This site asks a binder to cover nonpolar side chains without stranding the charged groups and backbone hydrogen-bonding sites scattered among them. The target, a PEP-CTERM protein-sorting domain-containing protein from Planctomycetales, presents a mixed surface of strands, loops and helices, and the binder is a 94-residue minibinder. All structures and binding outcomes here are computational predictions, and none has been measured.

Target sequence: MRIATTFLVMLCLVTTAAAESVTIKNASFEAPAQDPGGWTNDLPDWDGPPAAGDAFIEYIDGFVSESVNHIGIQNGQEVSQNLGVSLQANSVYTLTVGVGNRNDSFTPTDGSQASTFGLYAGGDAGDGGTLLAESTVDAGPLGASTFADFSLVYETTDALEAGDLFVSLRTTGGGRAHYDNIRLEVVPEPTSLTLIGIAGLGLMSLRRRRTK

Starting binder: SKDFADMSEEEQLERILRIKYMMKEEADEDGLDLQVSGIDFWKDKDGKRRRKIKFRVRDKDTGKVYDFEYETDDDEDDEDFVEDLFEEVLEKIK

Backbone model:
Amino acid sequence: MRIATTFLVMLCLVTTAAAESVTIKNASFEAPAQDPGGWTNDLPDWDGPPAAGDAFIEYIDGFVSESVNHIGIQNGQEVSQNLGVSLQANSVYTLTVGVGNRNDSFTPTDGSQASTFGLYAGGDAGDGGTLLAESTVDAGPLGASTFADFSLVYETTDALEAGDLFVSLRTTGGGRAHYDNIRLEVVPEPTSLTLIGIAGLGLMSLRRRRTK
Amino acid sequence: SKDFADMSEEEQLERILRIKYMMKEEADEDGLDLQVSGIDFWKDKDGKRRRKIKFRVRDKDTGKVYDFEYETDDDEDDEDFVEDLFEEVLEKIK
Repeated sequence: MRIATTFLVMLCLVTTAAAESVTIKNASFEAPAQDPGGWTNDLPDWDGPPAAGDAFIEYIDGFVSESVNHIGIQNGQEVSQNLGVSLQANSVYTLTVGVGNRNDSFTPTDGSQASTFGLYAGGDAGDGGTLLAESTVDAGPLGASTFADFSLVYETTDALEAGDLFVSLRTTGGGRAHYDNIRLEVVPEPTSLTLIGIAGLGLMSLRRRRTK
Repeated sequence: SKDFADMSEEEQLERILRIKYMMKEEADEDGLDLQVSGIDFWKDKDGKRRRKIKFRVRDKDTGKVYDFEYETDDDEDDEDFVEDLFEEVLEKIK
């Protein structure tokens, strides 16, 4: 047991150390810089809604996941980025986003607020992209004026969807969704030996509990 | 257990991958193909830690596909959570 536990810890450290960050430009929305209380419809490095101003990079004091700014996206709108890279085979992608519950006089009270974020190949959700993975989260259960991290996972094989990888941030229900601190990691799938080591420790623990 | 938001990015990724691989091993033992699509952790307005997993399994023997979404308190360790989760999966499939 001690030897197997040490082996699993080392395998997890090696697997995590193989992680690579996929570059996402302006991932915390710090450009353009805003003074406190400021906002803009200028979305550097992100493709946003038409010039109707349906997405905002904003500085709301105390309402942020990373640094000072976040993005607000009106219901029914999408903000996306072409990441300029193709999918890697036999890998695990993990997309993590901050989602906020603004809950002030400009945002509906604690109602359903559907934040849908995802990965697409060859385009975004609104422009012919192929859906790889998406998650919809409701910000309403969060504490007022807080952000929490939400993640999705997408596994690849040697049969890859074609085209560039896109990240998509949408508001698919309720009021305005708020996003910050967008991160994408990719890890090569562990070898069969590595998986057996990790699963062996988990199976021993799970099987003991199941045999009550 | 540590709040997910207080974990480093490496710790967050390690936790997500560990849960995914524990689920993968359980699915393999039971003849299921697994696809995990969402793993979420947050603190609700009362300060309670929450955990949710969205995933799909395909029974290799029958070809049937089942979609699951499970949300629980994030106060039990991940191994217990995966154990309880798969008890329900197997009950629904079989």

Initially, the binder's first helix lies against target Val92, Thr94 and their neighbours, while its first strand pairs with the backbone of target Ser151. Each candidate modifies the best design so far and is compared with it. All changes are in the binder.

## Candidate 1: positions 20 and 37

Together, p.Lys20Tyr and p.Ser37Ala are predicted to be severely damaging. In the first helix, Lys20 lies across target Val92 and Val153 and forms a salt bridge with Glu155, while Ser37 in the first strand only grazes target Leu152 and Val153. Tyrosine gives up the charge and alanine a hydroxyl, but no reliable complex emerges to show which matters. The starting design stays.

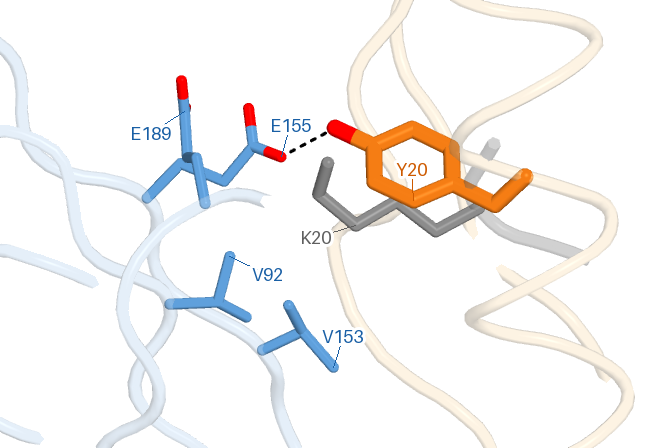
The p.Lys20Tyr change near target Val92, Val153 and Glu155, with the old side chain gray, the new one orange and target residues blue. In every panel, a dashed line is a polar contact in that particular model; the description keeps to bonds found in a majority of the models.

## Candidate 2: positions 20 and 21

Pairing p.Lys20Tyr with p.Tyr21Phe is predicted to boost binding greatly. Tyr20 covers target Val92 and Val153 and hydrogen-bonds to Glu155, its ring suiting the valines and its hydroxyl the acid. Phe21 gives up a hydrogen bond to target Glu189, keeps Pro190 and adds Val92. The binder shifts, letting its Lys24 form salt bridges with target Glu155 and Glu189 and its Gln12 hydrogen-bond to target Arg183.

Tyr20 appears in both candidates, so its partner change evidently matters. This becomes the best design so far.

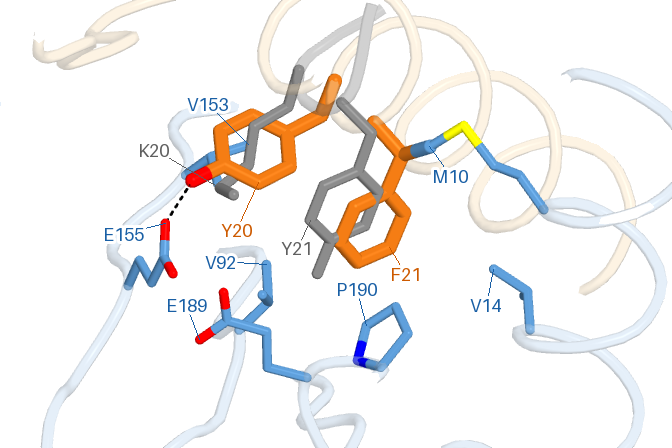
The p.Tyr21Phe and p.Lys20Tyr changes beside target Val92, Val153, Glu155, Glu189 and Pro190.

## Candidate 3: positions 12, 25 and 87

The combination of p.Gln12Lys, p.Glu25His and p.Glu87Trp is predicted to be advantageous. In the first helix, Lys12 trades the hydrogen bond to target Arg183 for a salt bridge with Asp149, though it stays near the like-charged arginine. Two previously idle positions engage: His25 rests against target Ala199, and Trp87 in the second helix against target Arg209, Arg210 and Thr211. The binder shifts again, and no single change can take the credit. All three are carried forward in the new best design so far.

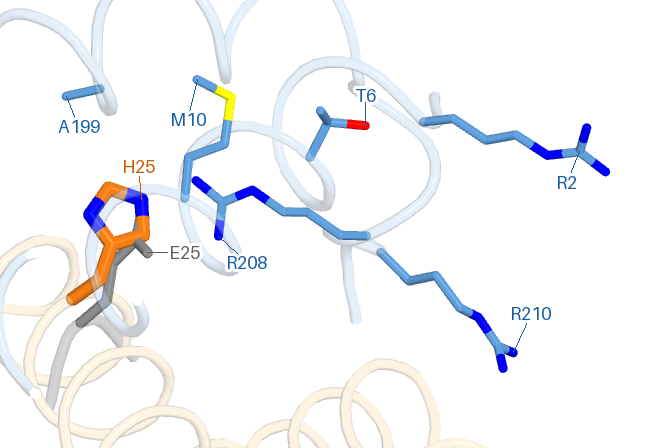
The p.Glu25His change with target Ala199, Arg208 and Arg210.

## Candidate 4: positions 13 and 54

Introducing p.Leu13Glu and p.Lys54Met is expected to hurt badly. Leu13 in the first helix nestles against target Thr16, Thr94 and Glu185, where a glutamate could be both partly buried and repelled. Lys54 in the second strand hydrogen-bonds to target Ser135 and the Thr136 backbone, which methionine's side chain cannot replicate. Either could explain why no dependable arrangement is found, and both are discarded.

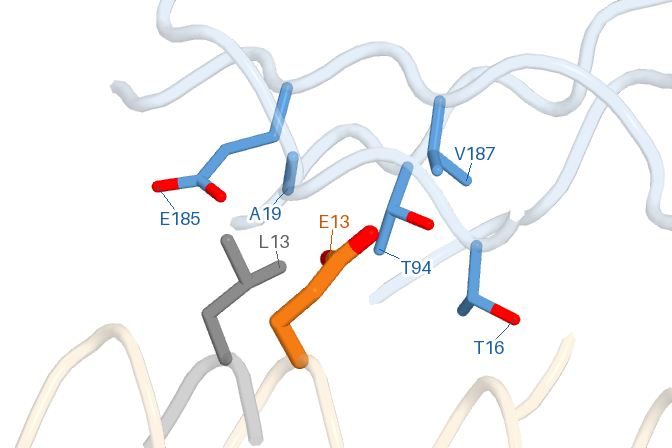
The p.Leu13Glu change among target Thr16, Thr94 and Glu185.

## Candidate 5: positions 36 and 37

The first-strand changes p.Val36Ile and p.Ser37Glu are predicted to be tolerated. The larger Ile36 firms up a marginal contact with target Val153. Glu37 keeps the hydrogen bond to target Ser135, which uses the binder's backbone and so need not depend on serine. With no clear gain, neither is kept.

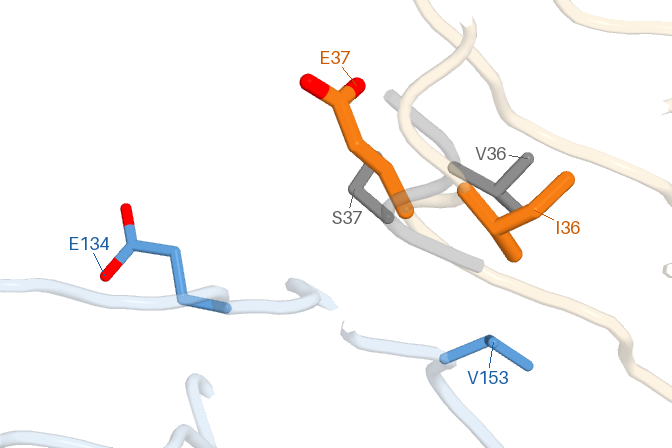
The p.Ser37Glu and p.Val36Ile changes near target Glu134 and Val153.

## Candidate 6: positions 30 and 41

With p.Asp30Gly and p.Phe41Tyr, predicted binding is essentially unchanged. Gly30, in the first helix, loses the salt bridge to target Arg209, suggesting that this ion pair contributes little. In the first strand, Tyr41 only brushes target Ala148 and Asp149, as phenylalanine does. The best design so far stands.

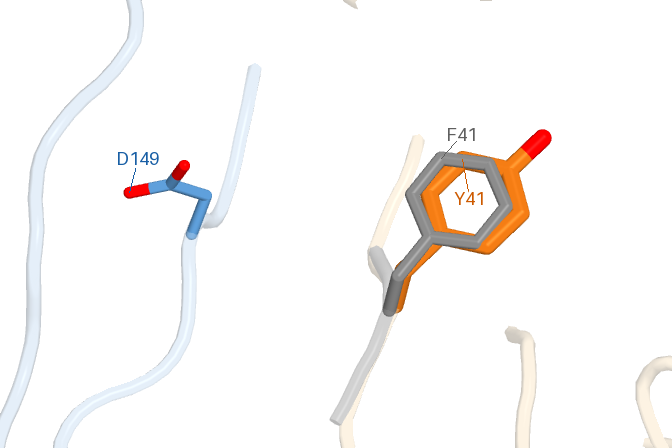
The p.Phe41Tyr change beside target Asp149.

## Candidate 7: positions 17, 39 and 91

Applying p.Leu17His, p.Ile39Leu and p.Glu91Lys is predicted to diminish binding. His17 in the first helix still meets target Val187, Leu39 keeps the backbone pairing with target Ser151, and Lys91 in the second helix loses a faint contact with target Lys212. The binder shifts. A polar imidazole may suit the valine less well than leucine does, and Lys91 adds positive charge near a basic tail, but the contacts do not settle the cause. None is retained.

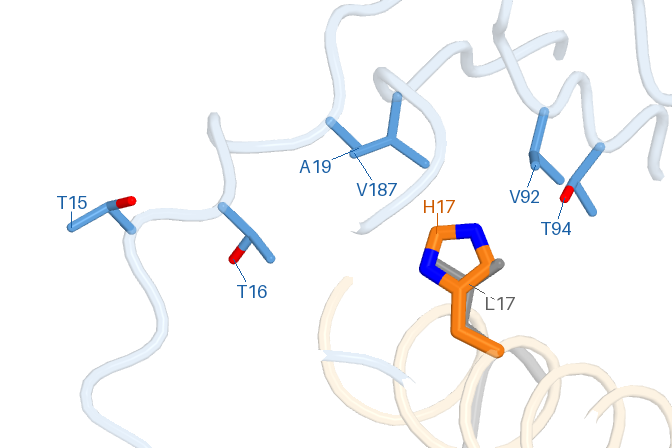
The p.Leu17His change near target Val92, Thr94 and Val187.

## Candidate 8: positions 42 and 83

The pair p.Trp42Met and p.Glu83Tyr is predicted to be highly damaging. Trp42 in the first strand sets its broad ring against target Leu142, whereas Glu83 in the second helix merely skims target Arg208 and Arg209. Losing the ring is the likelier cause, although the model offers no trustworthy complex to inspect. Both are dropped.

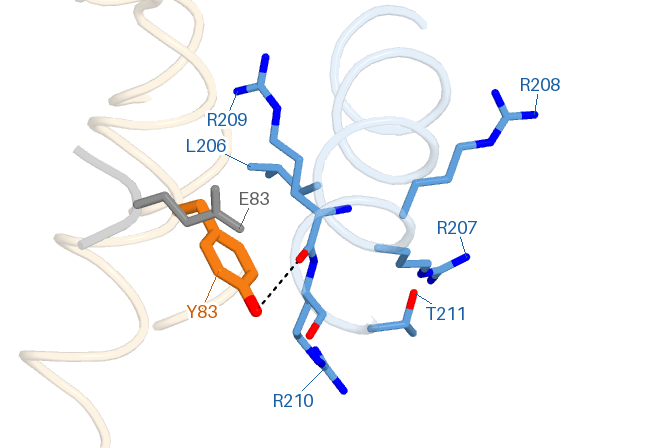
The p.Glu83Tyr change near target Arg208 and Arg209.

## Candidate 9: positions 20 and 44

Combining p.Tyr20His with p.Asp44Leu is expected to hurt. His20 retains target Val153 and the hydrogen bond to Glu155 but no longer covers Val92. In the first strand, Leu44 makes firmer contact with target Pro141 than aspartate does. Elsewhere, binder Lys45 settles against target Gly143 and binder Ser37 loses its bond to target Ser135. Reduced nonpolar coverage at position 20 is a plausible cause, though not an isolated one. Neither change is adopted.

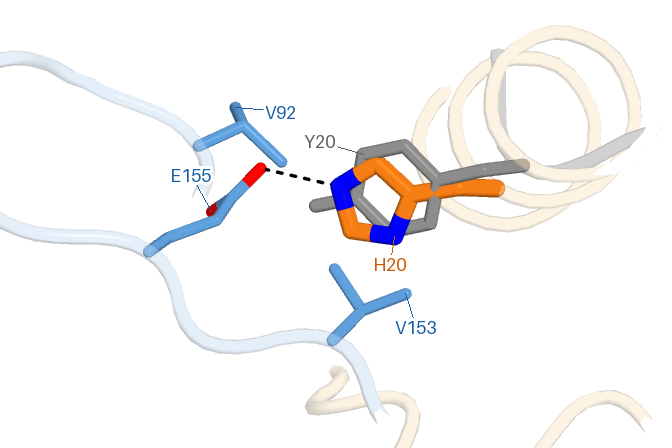
The p.Tyr20His change with target Val92, Val153 and Glu155.

## Candidate 10: positions 18, 83 and 90

The set p.Arg18Phe, p.Glu83Asp and p.Leu90Gly is predicted to be tolerated. Phe18 in the first helix adds target Leu8 to the existing contacts with Val9 and Cys12, a reasonable hydrophobic match that brings no net benefit here. In the second helix, Asp83 and Gly90 give up only glancing contacts around target Arg209. The set is not kept.

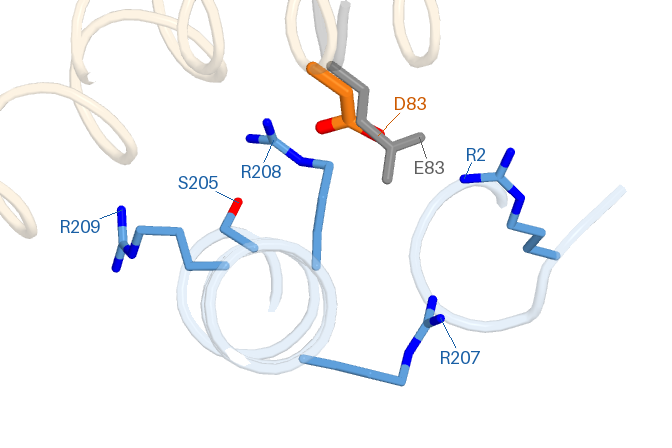
The p.Glu83Asp change near target Arg207, Arg208 and Arg209.

## Candidate 11: positions 26, 79 and 83

Little difference in binding is predicted for p.Glu26Lys, p.Glu79Arg and p.Glu83Tyr. Arg79 in the second helix leaves target Thr5 to lie against Leu201 and hydrogen-bond to its backbone. Lys26 and Tyr83 lose fleeting contacts with the target's arginine-rich tail. Tyr83 being acceptable here points further toward the loss of Trp42 as the problem in candidate 8. Nothing is carried forward.

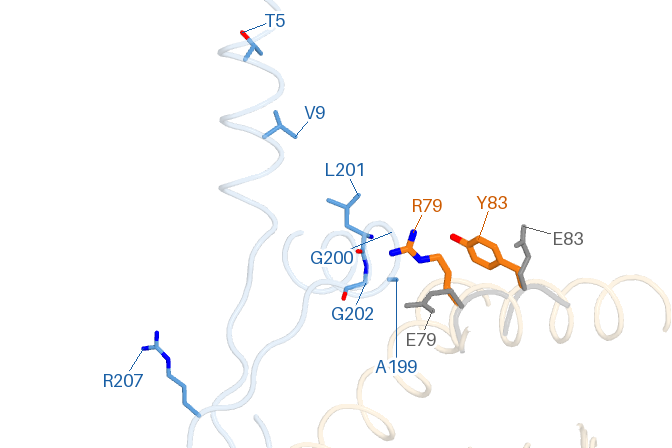
The p.Glu79Arg and p.Glu83Tyr changes with target Thr5, Leu201 and Arg207.

## Candidate 12: positions 39, 79 and 87

Making p.Ile39Leu, p.Glu79Ser and p.Trp87Tyr is expected to be roughly neutral. Leu39 again preserves the backbone pairing with target Ser151, which shifts suspicion in candidate 7 toward His17 or Lys91. The short Ser79 scarcely reaches target Thr5, and Tyr87 lets go of target Arg209, Arg210 and Thr211, so the tryptophan's contacts look dispensable. The best design so far is unchanged.

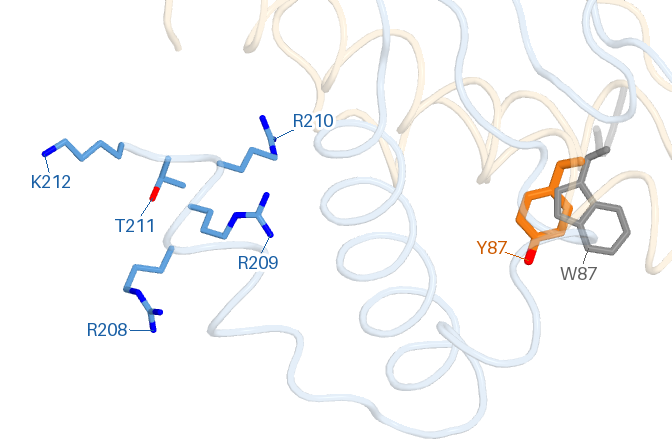
The p.Trp87Tyr change beside target Arg209, Arg210 and Thr211.

## Candidate 13: positions 30, 43 and 45

The changes p.Asp30Tyr, p.Lys43His and p.Lys45Asn are predicted to be tolerated. At the first strand's end and in the following loop, loose lysine contacts give way to hydrogen bonds: His43 pairs backbone to backbone with target Gly143, and Asn45 bonds to the backbone of target Ala144. Binder Phe4 also meets target Asp149, while Tyr30 forfeits the salt bridge to target Arg209. The added contacts yield no clear advantage, and the changes are set aside.

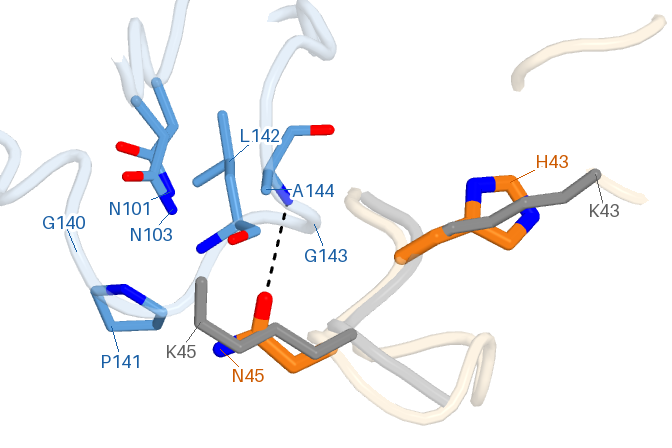
The p.Lys45Asn and p.Lys43His changes along target Pro141, Leu142, Gly143 and Ala144.

## Candidate 14: positions 18, 83 and 87

Predicted binding holds about level with p.Arg18Phe, p.Glu83Arg and p.Trp87Asp. Phe18 again reaches target Leu8, Arg83 turns from the tail to hydrogen-bond with target Thr5, and binder Phe21 gains target Cys12. Asp87 has no lasting contact. Replacing Trp87 again without evident cost suggests that the gain in candidate 3 owes more to Lys12, His25 or the removal of Glu25. These changes are not retained.

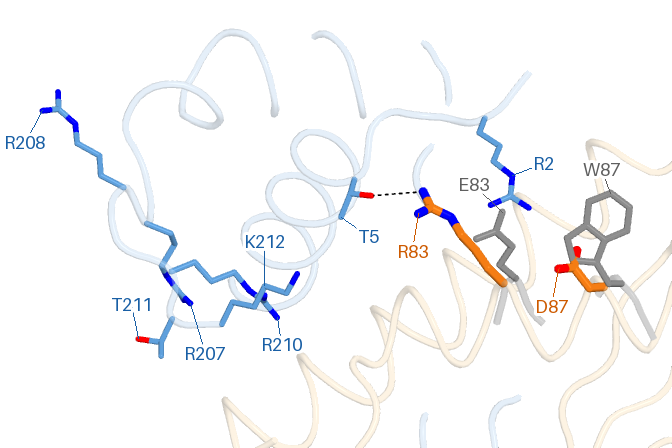
The p.Glu83Arg and p.Trp87Asp changes with target Thr5, Arg208, Arg210 and Thr211.

## Candidate 15: positions 17, 20 and 92

Taken together, p.Leu17Met, p.Tyr20Thr and p.Lys92Thr are predicted to diminish binding sharply. Met17 keeps target Val187 and adds Val92, but the short Thr20 loses target Val92 and the hydrogen bond to Glu155, only just reaching that acid and Val153. Binder position 92, in the second helix, remains out of contact. Binder Ser37 switches from target Ser135 to the Val153 backbone, and binder Val36 and Lys45 gain contacts. As in candidate 9, losing Tyr20 is the likeliest cause, and the changes are rejected.

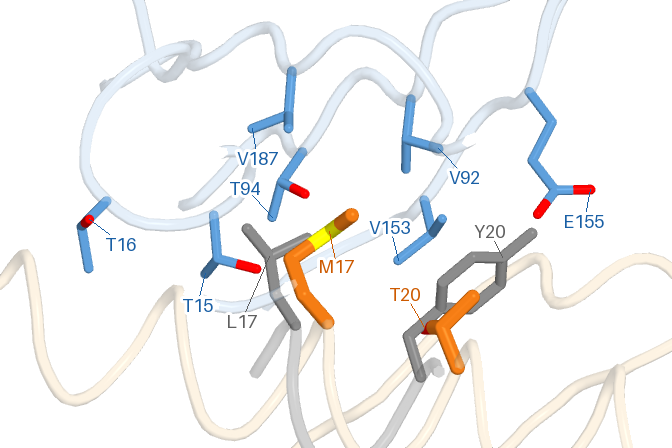
The p.Leu17Met and p.Tyr20Thr changes among target Val92, Val153, Glu155 and Val187.

## What the target wants

The best design overall is candidate 3, carrying p.Gln12Lys, p.Lys20Tyr, p.Tyr21Phe, p.Glu25His and p.Glu87Trp. Its interface is modelled with confidence, and it is predicted to bind far better than the starting design.

Final binder: SKDFADMSEEEKLERILRIYFMMKHEADEDGLDLQVSGIDFWKDKDGKRRRKIKFRVRDKDTGKVYDFEYETDDDEDDEDFVEDLFWEVLEKIK

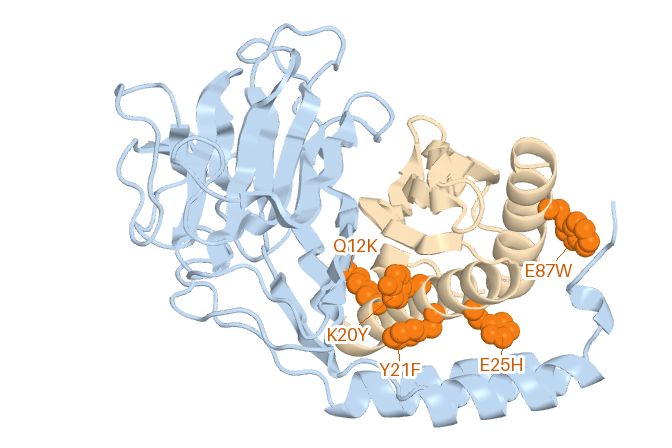
The whole final complex, with the target pale blue, the binder pale orange and side chains that differ from the start as orange spheres.

The predictions favor a first helix with a nonpolar face and polar edges. Binder Tyr20 and Phe21 together cover target Val92, Val153 and Pro190, with the tyrosine hydroxyl and Lys24 meeting target Glu155. Leucines at binder positions 13 and 17 appear to suit target Thr94 and Val187. Lys12 opposite target Asp149 and His25 against target Ala199 are worth keeping, although their separate contributions are unknown.

On the binder's strands, the predictions favor keeping the backbone pairing with target Ser151, a large aromatic at position 42 against target Leu142, and a hydrogen-bond donor at position 54 for target Ser135 and Thr136. Binder positions 18, 30, 79, 83 and 87 accept varied side chains, and contacts with the basic tail appear to add little.

The changes to avoid, each seen only in combination, are an acid at binder position 13, histidine at 17, histidine or threonine at 20, methionine at 42 or 54, and alanine at 37 alongside Tyr20 and Tyr21.